# A minibinder against pyridoxamine 5'-phosphate oxidase from Chloroflexota

Target sequence: MPRLERPHFDPSYGITGEPEGASWPATEAKLAASRNYWVATTRRDGAPHAKPVWGLWRDGALWFGCAANSVTGRNLARDPRIAVHLESGDDTVILEGRVQVIAPTPELVLAYNRKYAQPDDQEAEGAAWYRFAPSVALTWLESDFLKTAARWVFN

Starting binder sequence: GLSPAEERRLERFMMRLVKSFDDVEGGEEDDEEAAEAIIRYLEQLGEVTGAEAIGRRAVAAQERRARRKKRRRRRR

The two are predicted to dock like this:
């Protein structure tokens, strides 16, 4: 379970107390239910790149693959820093941290294929695979931002 | 460490990445970028799994494929 904090607000706002309605298990349910994960990576010259990927949220991490020679694959091979966010700007989930390269297990590939209605034995040729356990997450409801905004800190 | 079965699976996975280099299209710069990305990934995977010898073999295989493709371009 991550530690719950407030985002780093300007002190003049006078915000005190914990965010209302913040729940990491509820956030994990949103992550697990999502089909597209928007990943942001850094190009060689520092410019941002963003694209959606398929993935699995389990065991506190996003497990995903991309072609090793794609822009995302080349970026992550050079610089493992990543930000990931879900579809909604109104019910927002943002994850930040670093990826770890992995070789996927047969069980991971099977779960991935079933989530996306692919043949059970489908393998993406040339895919690089990553485990992303965030170091920080940010969550809020746009309609009630100051009350709901939360910063989740991981070990 | 890895079991012998896990090592064989890892080596097969790494060699699939090496083989994907054959599908890279474009010019010499595209080939060079792809080879670099694959090599970096293979090195990192060898390190995190503790299978550096397997990783080095896969890197060597990637380097051979890149050299072979470069020679074919020059023969034209």
């Amino acid at each position: 379970m991550p530690r719950l904090e407030r985002p780093h607000f300007d002190p003049s706002y006078g915000i005190t107390g914990e965010p209302e309605g913040a729940s990491w298990p509820a956030t994990e349910a949103k992550l697990a239910a999502s089909r597209n994960y928007w990943v942001a990576t850094t190009r060689r010259d520092g410019a941002p790149h963003a694209k959606p990927v398929w993935g699995l949220w389990r065991d506190g991490a996003l497990w995903f693959g991309c072609a090793a020679n794609s822009v995302t694959g080349r970026n992550l091979a050079r610089d493992p820093r990543i930000a990931v966010h879900l579809e909604s700007g109104d019910d927002t989930v943002i994850l930040e941290g670093r990826v770890q390269v992995i070789a996927p297990t047969p069980e991971l590939v099977l779960a991935y294929n079933r989530k996306y209605a692919q043949p059970d034995d489908q393998e993406a040729e040339g895919a690089a695979w990553y485990r992303f356990a965030p170091s920080v997450a940010l969550t809020w409801l746009e309609s009630d931002f100051l009350k709901t905004a939360a910063r989740w800190v991981f070990n | 460490g890895l079991s012998p079965a896990e090592e064989r699976r890892l080596e097969r996975f790494m060699m699939r990445l090496v083989k994907s280099f054959d599908d890279v299209e474009g010019g010499e710069e595209d080939d060079e970028e792809a080879a670099e990305a694959i090599i970096r990934y293979l090195e990192q995977l060898g390190e995190v799994t503790g299978a550096e010898a397997i990783g080095r073999r896969a890197v060597a295989a990637q380097e051979r494929r890149a050299r072979r493709k470069k020679r074919r371009r020059r023969r034209r």

All structures here are computed, and every statement about binding comes from prediction rather than measurement.

## Helix 2 and the target surfaces around Val101 and Arg74

The first substitution is I38L, in binder helix 2, and the predicted outcome is essentially no change. Either isomer only grazes the target's Ala68, which may explain the indifference. Binder Phe21 picks up a contact with target Asn69, but the starting sequence remains the working design.

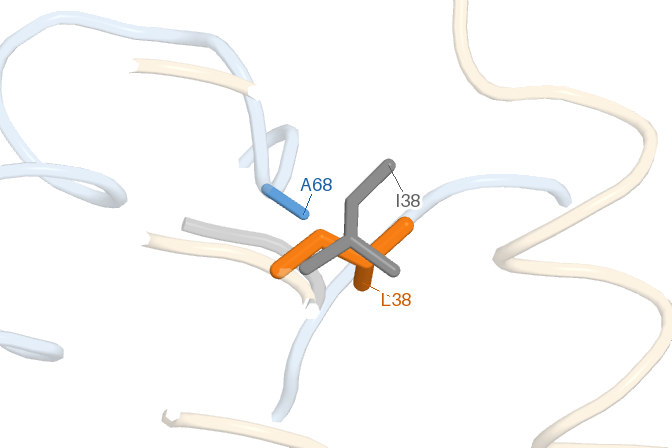
I38L beside target Ala68, with the old side chain gray, the new one orange and target residues blue. Dashes in these pictures mark polar contacts in a single prediction; the text follows the consensus of the predictions, so the two can differ.

The V48W mutant should bind less well than the working design. Valine rests against the target's Val101, whereas tryptophan lies against Gln100, and binder Leu17 loses touch with target Gly126. The indole is probably too bulky to keep the small hydrophobic contact, so Val48 stays.

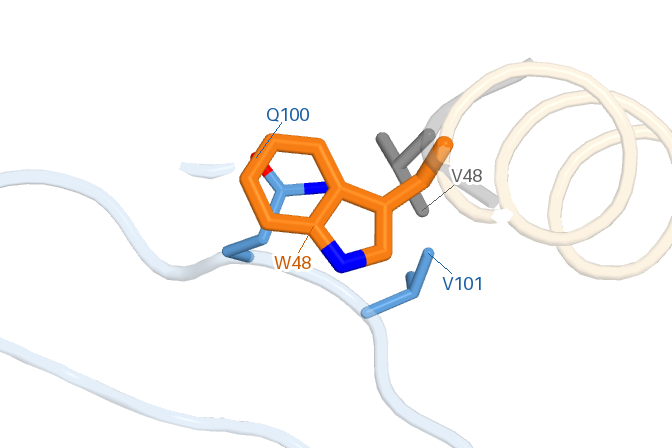
V48W with target Gln100 and Val101.

For predicted binding, L45V is severely detrimental. Binder Leu45 spans the target's Val101, Ile102 and Ala103, and with valine the model cannot place the binder reliably. A shorter, β-branched side chain plausibly lacks the reach for this hydrophobic loop and suits the helix less well.

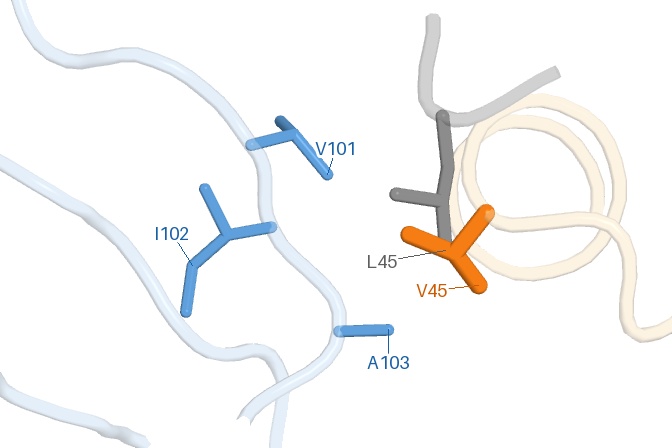
L45V with target Val101, Ile102 and Ala103.

A37Q lowers the predicted affinity. Binder Ala37 sits against Arg74 on a target helix. Glutamine keeps that contact and reaches Arg78, but binder Arg40 loses its contact with target Ala77. The small alanine may let the helices approach more closely, and it is retained.

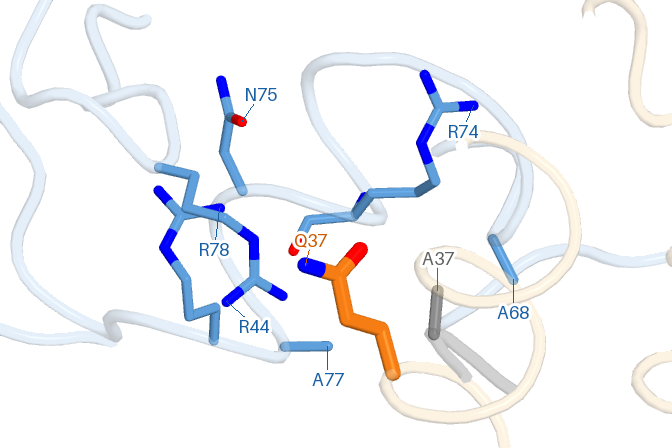
A37Q among target Arg74, Ala77 and Arg78.

The L45P variant is predicted to be a far worse binder than the working design. No dependable complex emerges. Proline gives up leucine's reach to target residues 101–103 and, lacking an amide hydrogen, probably disrupts helix 2 as well.

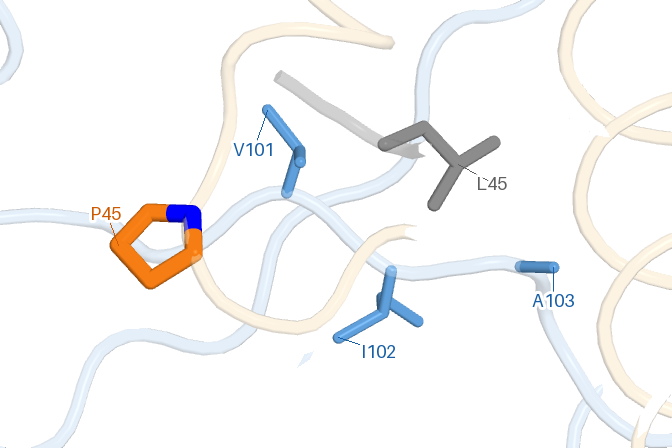
L45P laid onto the earlier design's pose, beside target Val101, Ile102 and Ala103.

## Around the target's Pro104 and Ala77, and behind the interface

F13H/R56A comes next, and the computed verdict is strongly unfavorable. Phe13, in binder helix 1, lies against the target's Ala103, Pro104 and Trp129, while Arg56, in helix 3, has no lasting contact with the target. The variant's placement is uncertain, and this design alone cannot tell us which substitution is responsible.

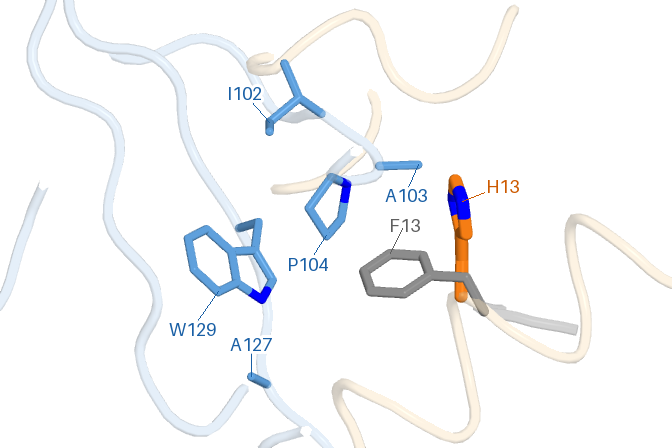
F13H laid onto the earlier design's pose, near target Ala103, Pro104 and Trp129.

With R40N in helix 2, the outcome is a steep decline in predicted binding. Binder Arg40 leans on the target's Ala77, and the asparagine variant has no trustworthy docking. Asparagine is short and a poor helix former, so it may both miss that contact and weaken the helix.

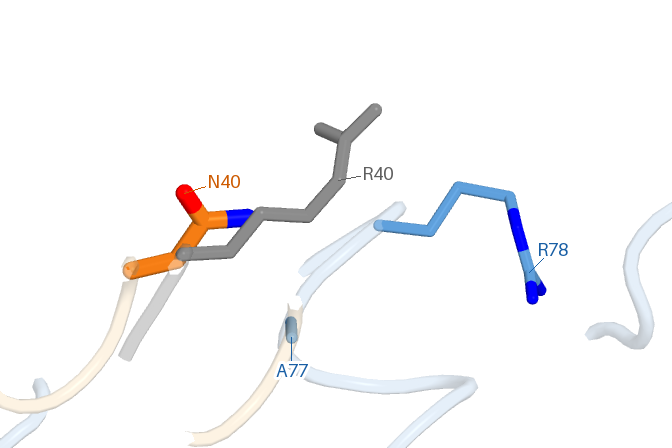
R40N with target Ala77 and Arg78.

The F13H/G27T mutant should bind more tightly than the working design. Histidine keeps only the contact with target Pro104, and binder loop position 27 stays clear of the target as either residue. Binder Tyr41 also loses target Tyr130, and binder Leu45 loses target Ile102, so the contacts do not explain the gain. Neither substitution can be credited alone, and both enter the working design.

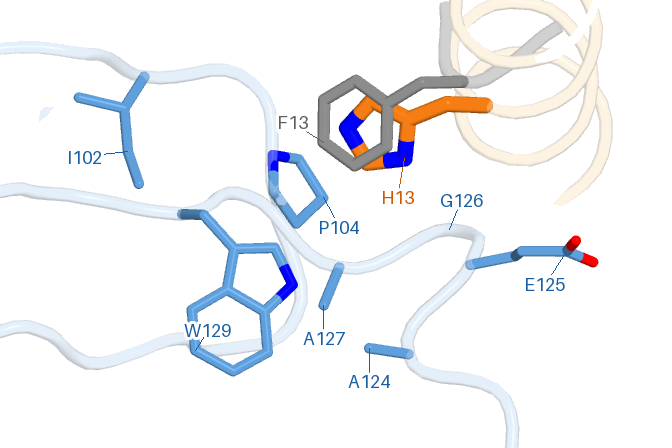
F13H near target Pro104 and Trp129.

R56A on its own is highly detrimental to predicted binding. The binder no longer settles convincingly on the target, although Arg56 has no regular contact to lose. It may support the binder's own fold. This substitution could account for the earlier decline with F13H/R56A, and Arg56 stays.

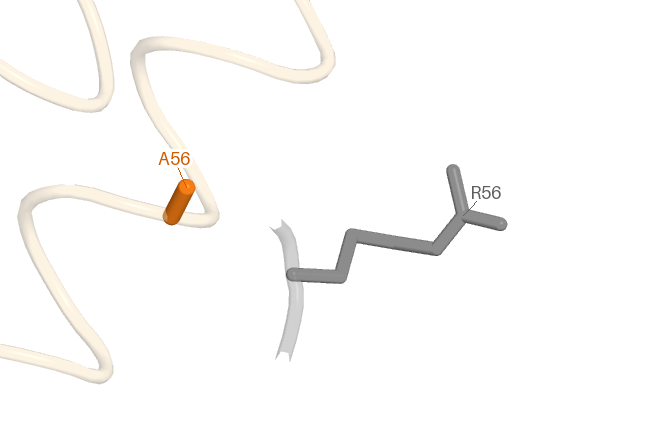
R56A laid onto the earlier design's pose, with no target residue close enough to draw.

## Along target residues 123–129 and the neighboring arginines

L17Q/Y41F sharply lowers the predicted affinity, leaving no reliable model of the complex. Binder Leu17 normally covers the target's Gly126 and Ala127. Binder Tyr41 lies against target Val101 and Ala128 and hydrogen-bonds to the backbone of Ile102 and Trp129. Phenylalanine lacks the hydroxyl for those bonds, and glutamine puts a polar group on a nonpolar contact. Either could be costly.

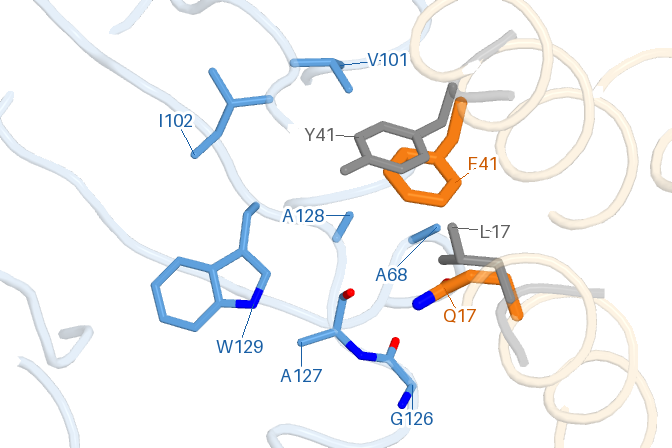
Y41F and L17Q with target Val101, Ile102 and Gly126 through Trp129.

The R16Y/E33Q variant is modelled as a much poorer binder than the working design. Binder Arg16 only brushes the target's 123–126 loop, and tyrosine makes fuller contact with Glu123 and Glu125. Neutralizing binder Glu33, however, removes its salt bridge to target Arg74, and the binder shifts position. The lost charge pair is a plausible cause, though it is not isolated here.

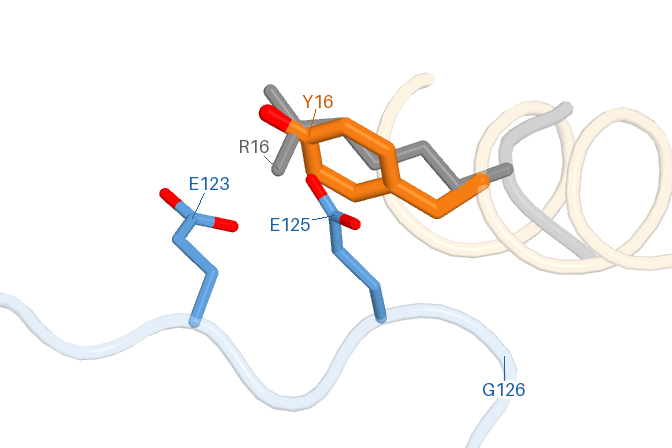
R16Y with target Glu123, Glu125 and Gly126.

For H13M/R16N, the predicted effect on binding is about neutral. Methionine touches target Ala103 in place of Pro104, and asparagine just skims target Gly126. The salt bridge to target Arg44 passes from binder Glu36 to Glu29. This part of helix 1 seems accommodating, but the working design is unchanged.

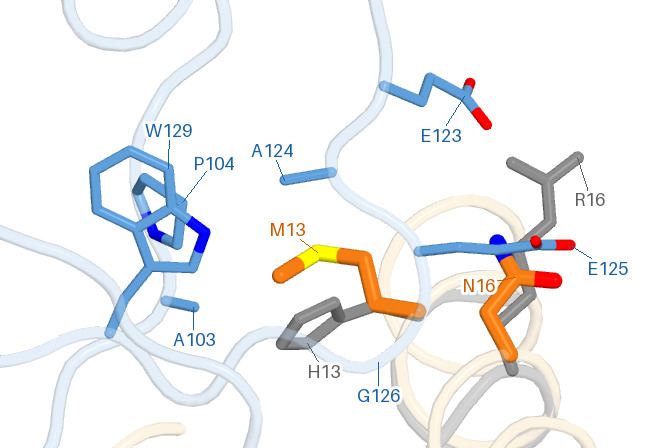
H13M and R16N near target Ala103, Pro104 and Gly126.

The binder next takes L17S/R40Q, and predicted binding falls a long way. Its position on the target becomes uncertain. Serine is small and polar where leucine covers target Gly126 and Ala127, and glutamine replaces the arginine against target Ala77. Both designs that make position 17 polar fare badly, but each carries a second substitution.

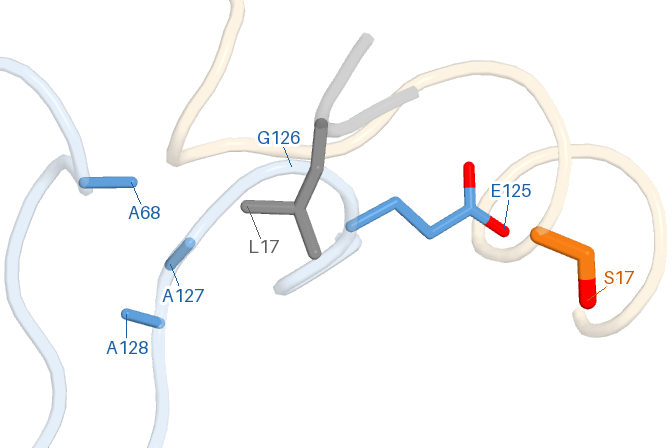
L17S laid onto the earlier design's pose, beside target Gly126 and Ala127.

The R9H/R40E mutant should bind about as well as the working design. Binder Arg9 rests on target Pro106, whereas histidine only lightly touches Pro104 and Pro106. Glutamate preserves the contact with target Ala77 despite the reversed charge. Position 40 therefore may need a fairly long, helix-friendly side chain more than a positive one, which would point to L17S in the previous design. Neither substitution is carried forward.

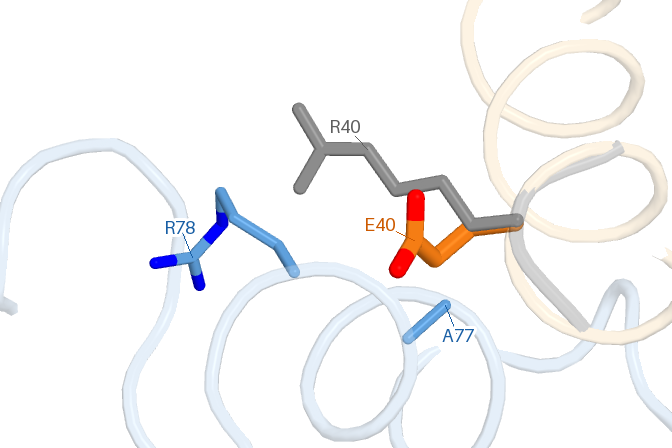
R40E with target Ala77 and Arg78.

For computed binding, S20Q/E33G is very damaging. Binder Ser20 has a backbone hydrogen bond with target Asn69, while glutamine instead lies against target Gly126 and bonds to its backbone. Glycine at 33 forfeits the salt bridge to target Arg74 and may loosen helix 2, and binder His13 loses target Pro104. Again a large decline accompanies loss of Glu33, again with another substitution present.

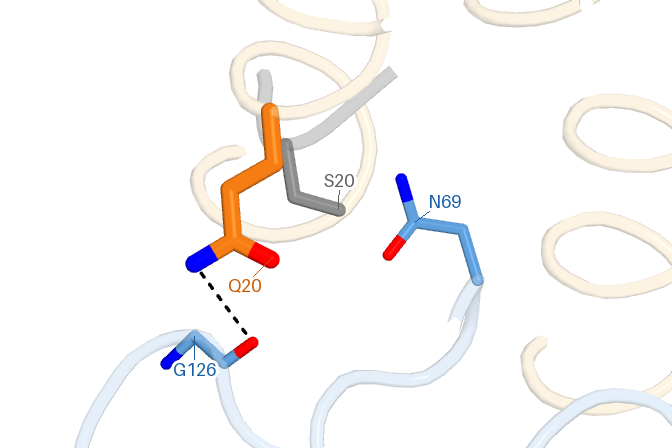
S20Q with target Asn69 and Gly126.

## Helix 2 and its surroundings

I38K/Y41E greatly reduces the predicted affinity, and the model finds no convincing binding mode. Glutamate removes the aromatic ring that sits against target Val101 and Ala128, and it cannot donate a hydrogen bond to a backbone carbonyl. Lysine puts a charge where binder Ile38 grazes target Ala68. Losing Tyr41 is the likelier culprit, though Ile38 could matter to the binder's own core.

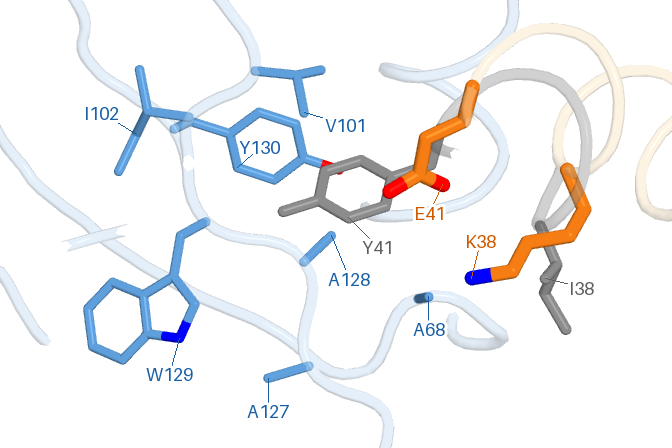
Y41E and I38K with target Ala68, Val101, Ile102, Ala128 and Trp129.

The E47R variant is predicted to be a better binder than the working design. Neither residue at this helix 2 position makes a persistent target contact, but binder Leu45 regains target Ile102. The effect is presumably indirect, perhaps through charge balance or how the helix sits. E47R joins the working design.

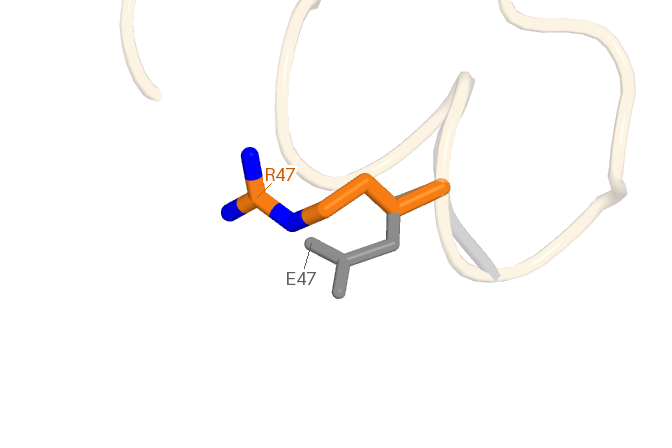
E47R, with no target residue close enough to draw.

For H13F/I54V, the prediction is strongly unfavorable. Phenylalanine restores the contacts with target Ala103 and Trp129 alongside Pro104, and binder Arg16 gains one with target Glu125. Position 54, in helix 3, stays away from the target. The added contacts do not explain the decline. Valine might weaken the binder's internal packing, or histidine might suit position 13 better, and this design cannot separate the two.

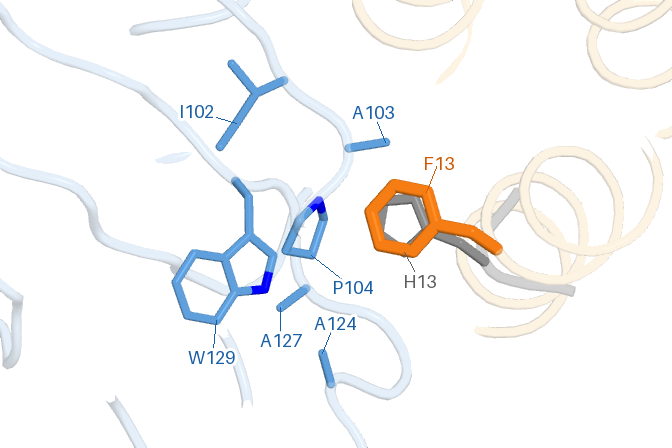
H13F with target Ala103, Pro104 and Trp129.

## What this target asks of a binder

The best design carries F13H/G27T/E47R. It has a confidently modelled interface and is predicted to bind far better than the starting sequence.

Final binder sequence: GLSPAEERRLERHMMRLVKSFDDVEGTEEDDEEAAEAIIRYLEQLGRVTGAEAIGRRAVAAQERRARRKKRRRRRR

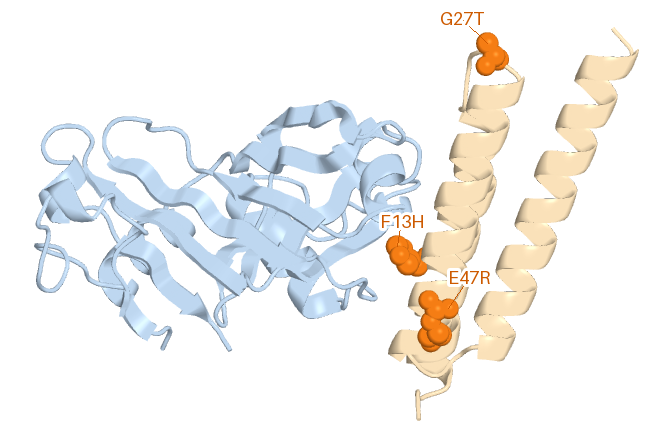
The final complex, with the target pale blue, the binder pale orange and side chains that differ from the start as orange spheres.

The predictions favor a helix 2 that brings hydrophobic side chains to target residues 101–103: leucine at 45, a compact valine at 48, and tyrosine at 41 to hydrogen-bond with the target backbone. Against the target's Arg74 helix, they favor a small residue at binder position 37, an acid at 33, and arginine or perhaps glutamate at 40. Binder Glu36 adds a salt bridge to target Arg44.

On helix 1, they favor Leu17 against target Gly126 and Ser20 by target Asn69. The evidence for these two, Tyr41 and Glu33 comes only from paired substitutions. Binder positions 9, 13 and 16 appear more forgiving, with His13 against target Pro104 in the best design.

The predictions argue against valine or proline at binder position 45, tryptophan at 48, glutamine at 37 and asparagine at 40. Away from the interface they favor arginine at both 47 and 56, so a residue that makes no contact is not necessarily free to change, and extra contacts do not guarantee better predicted binding.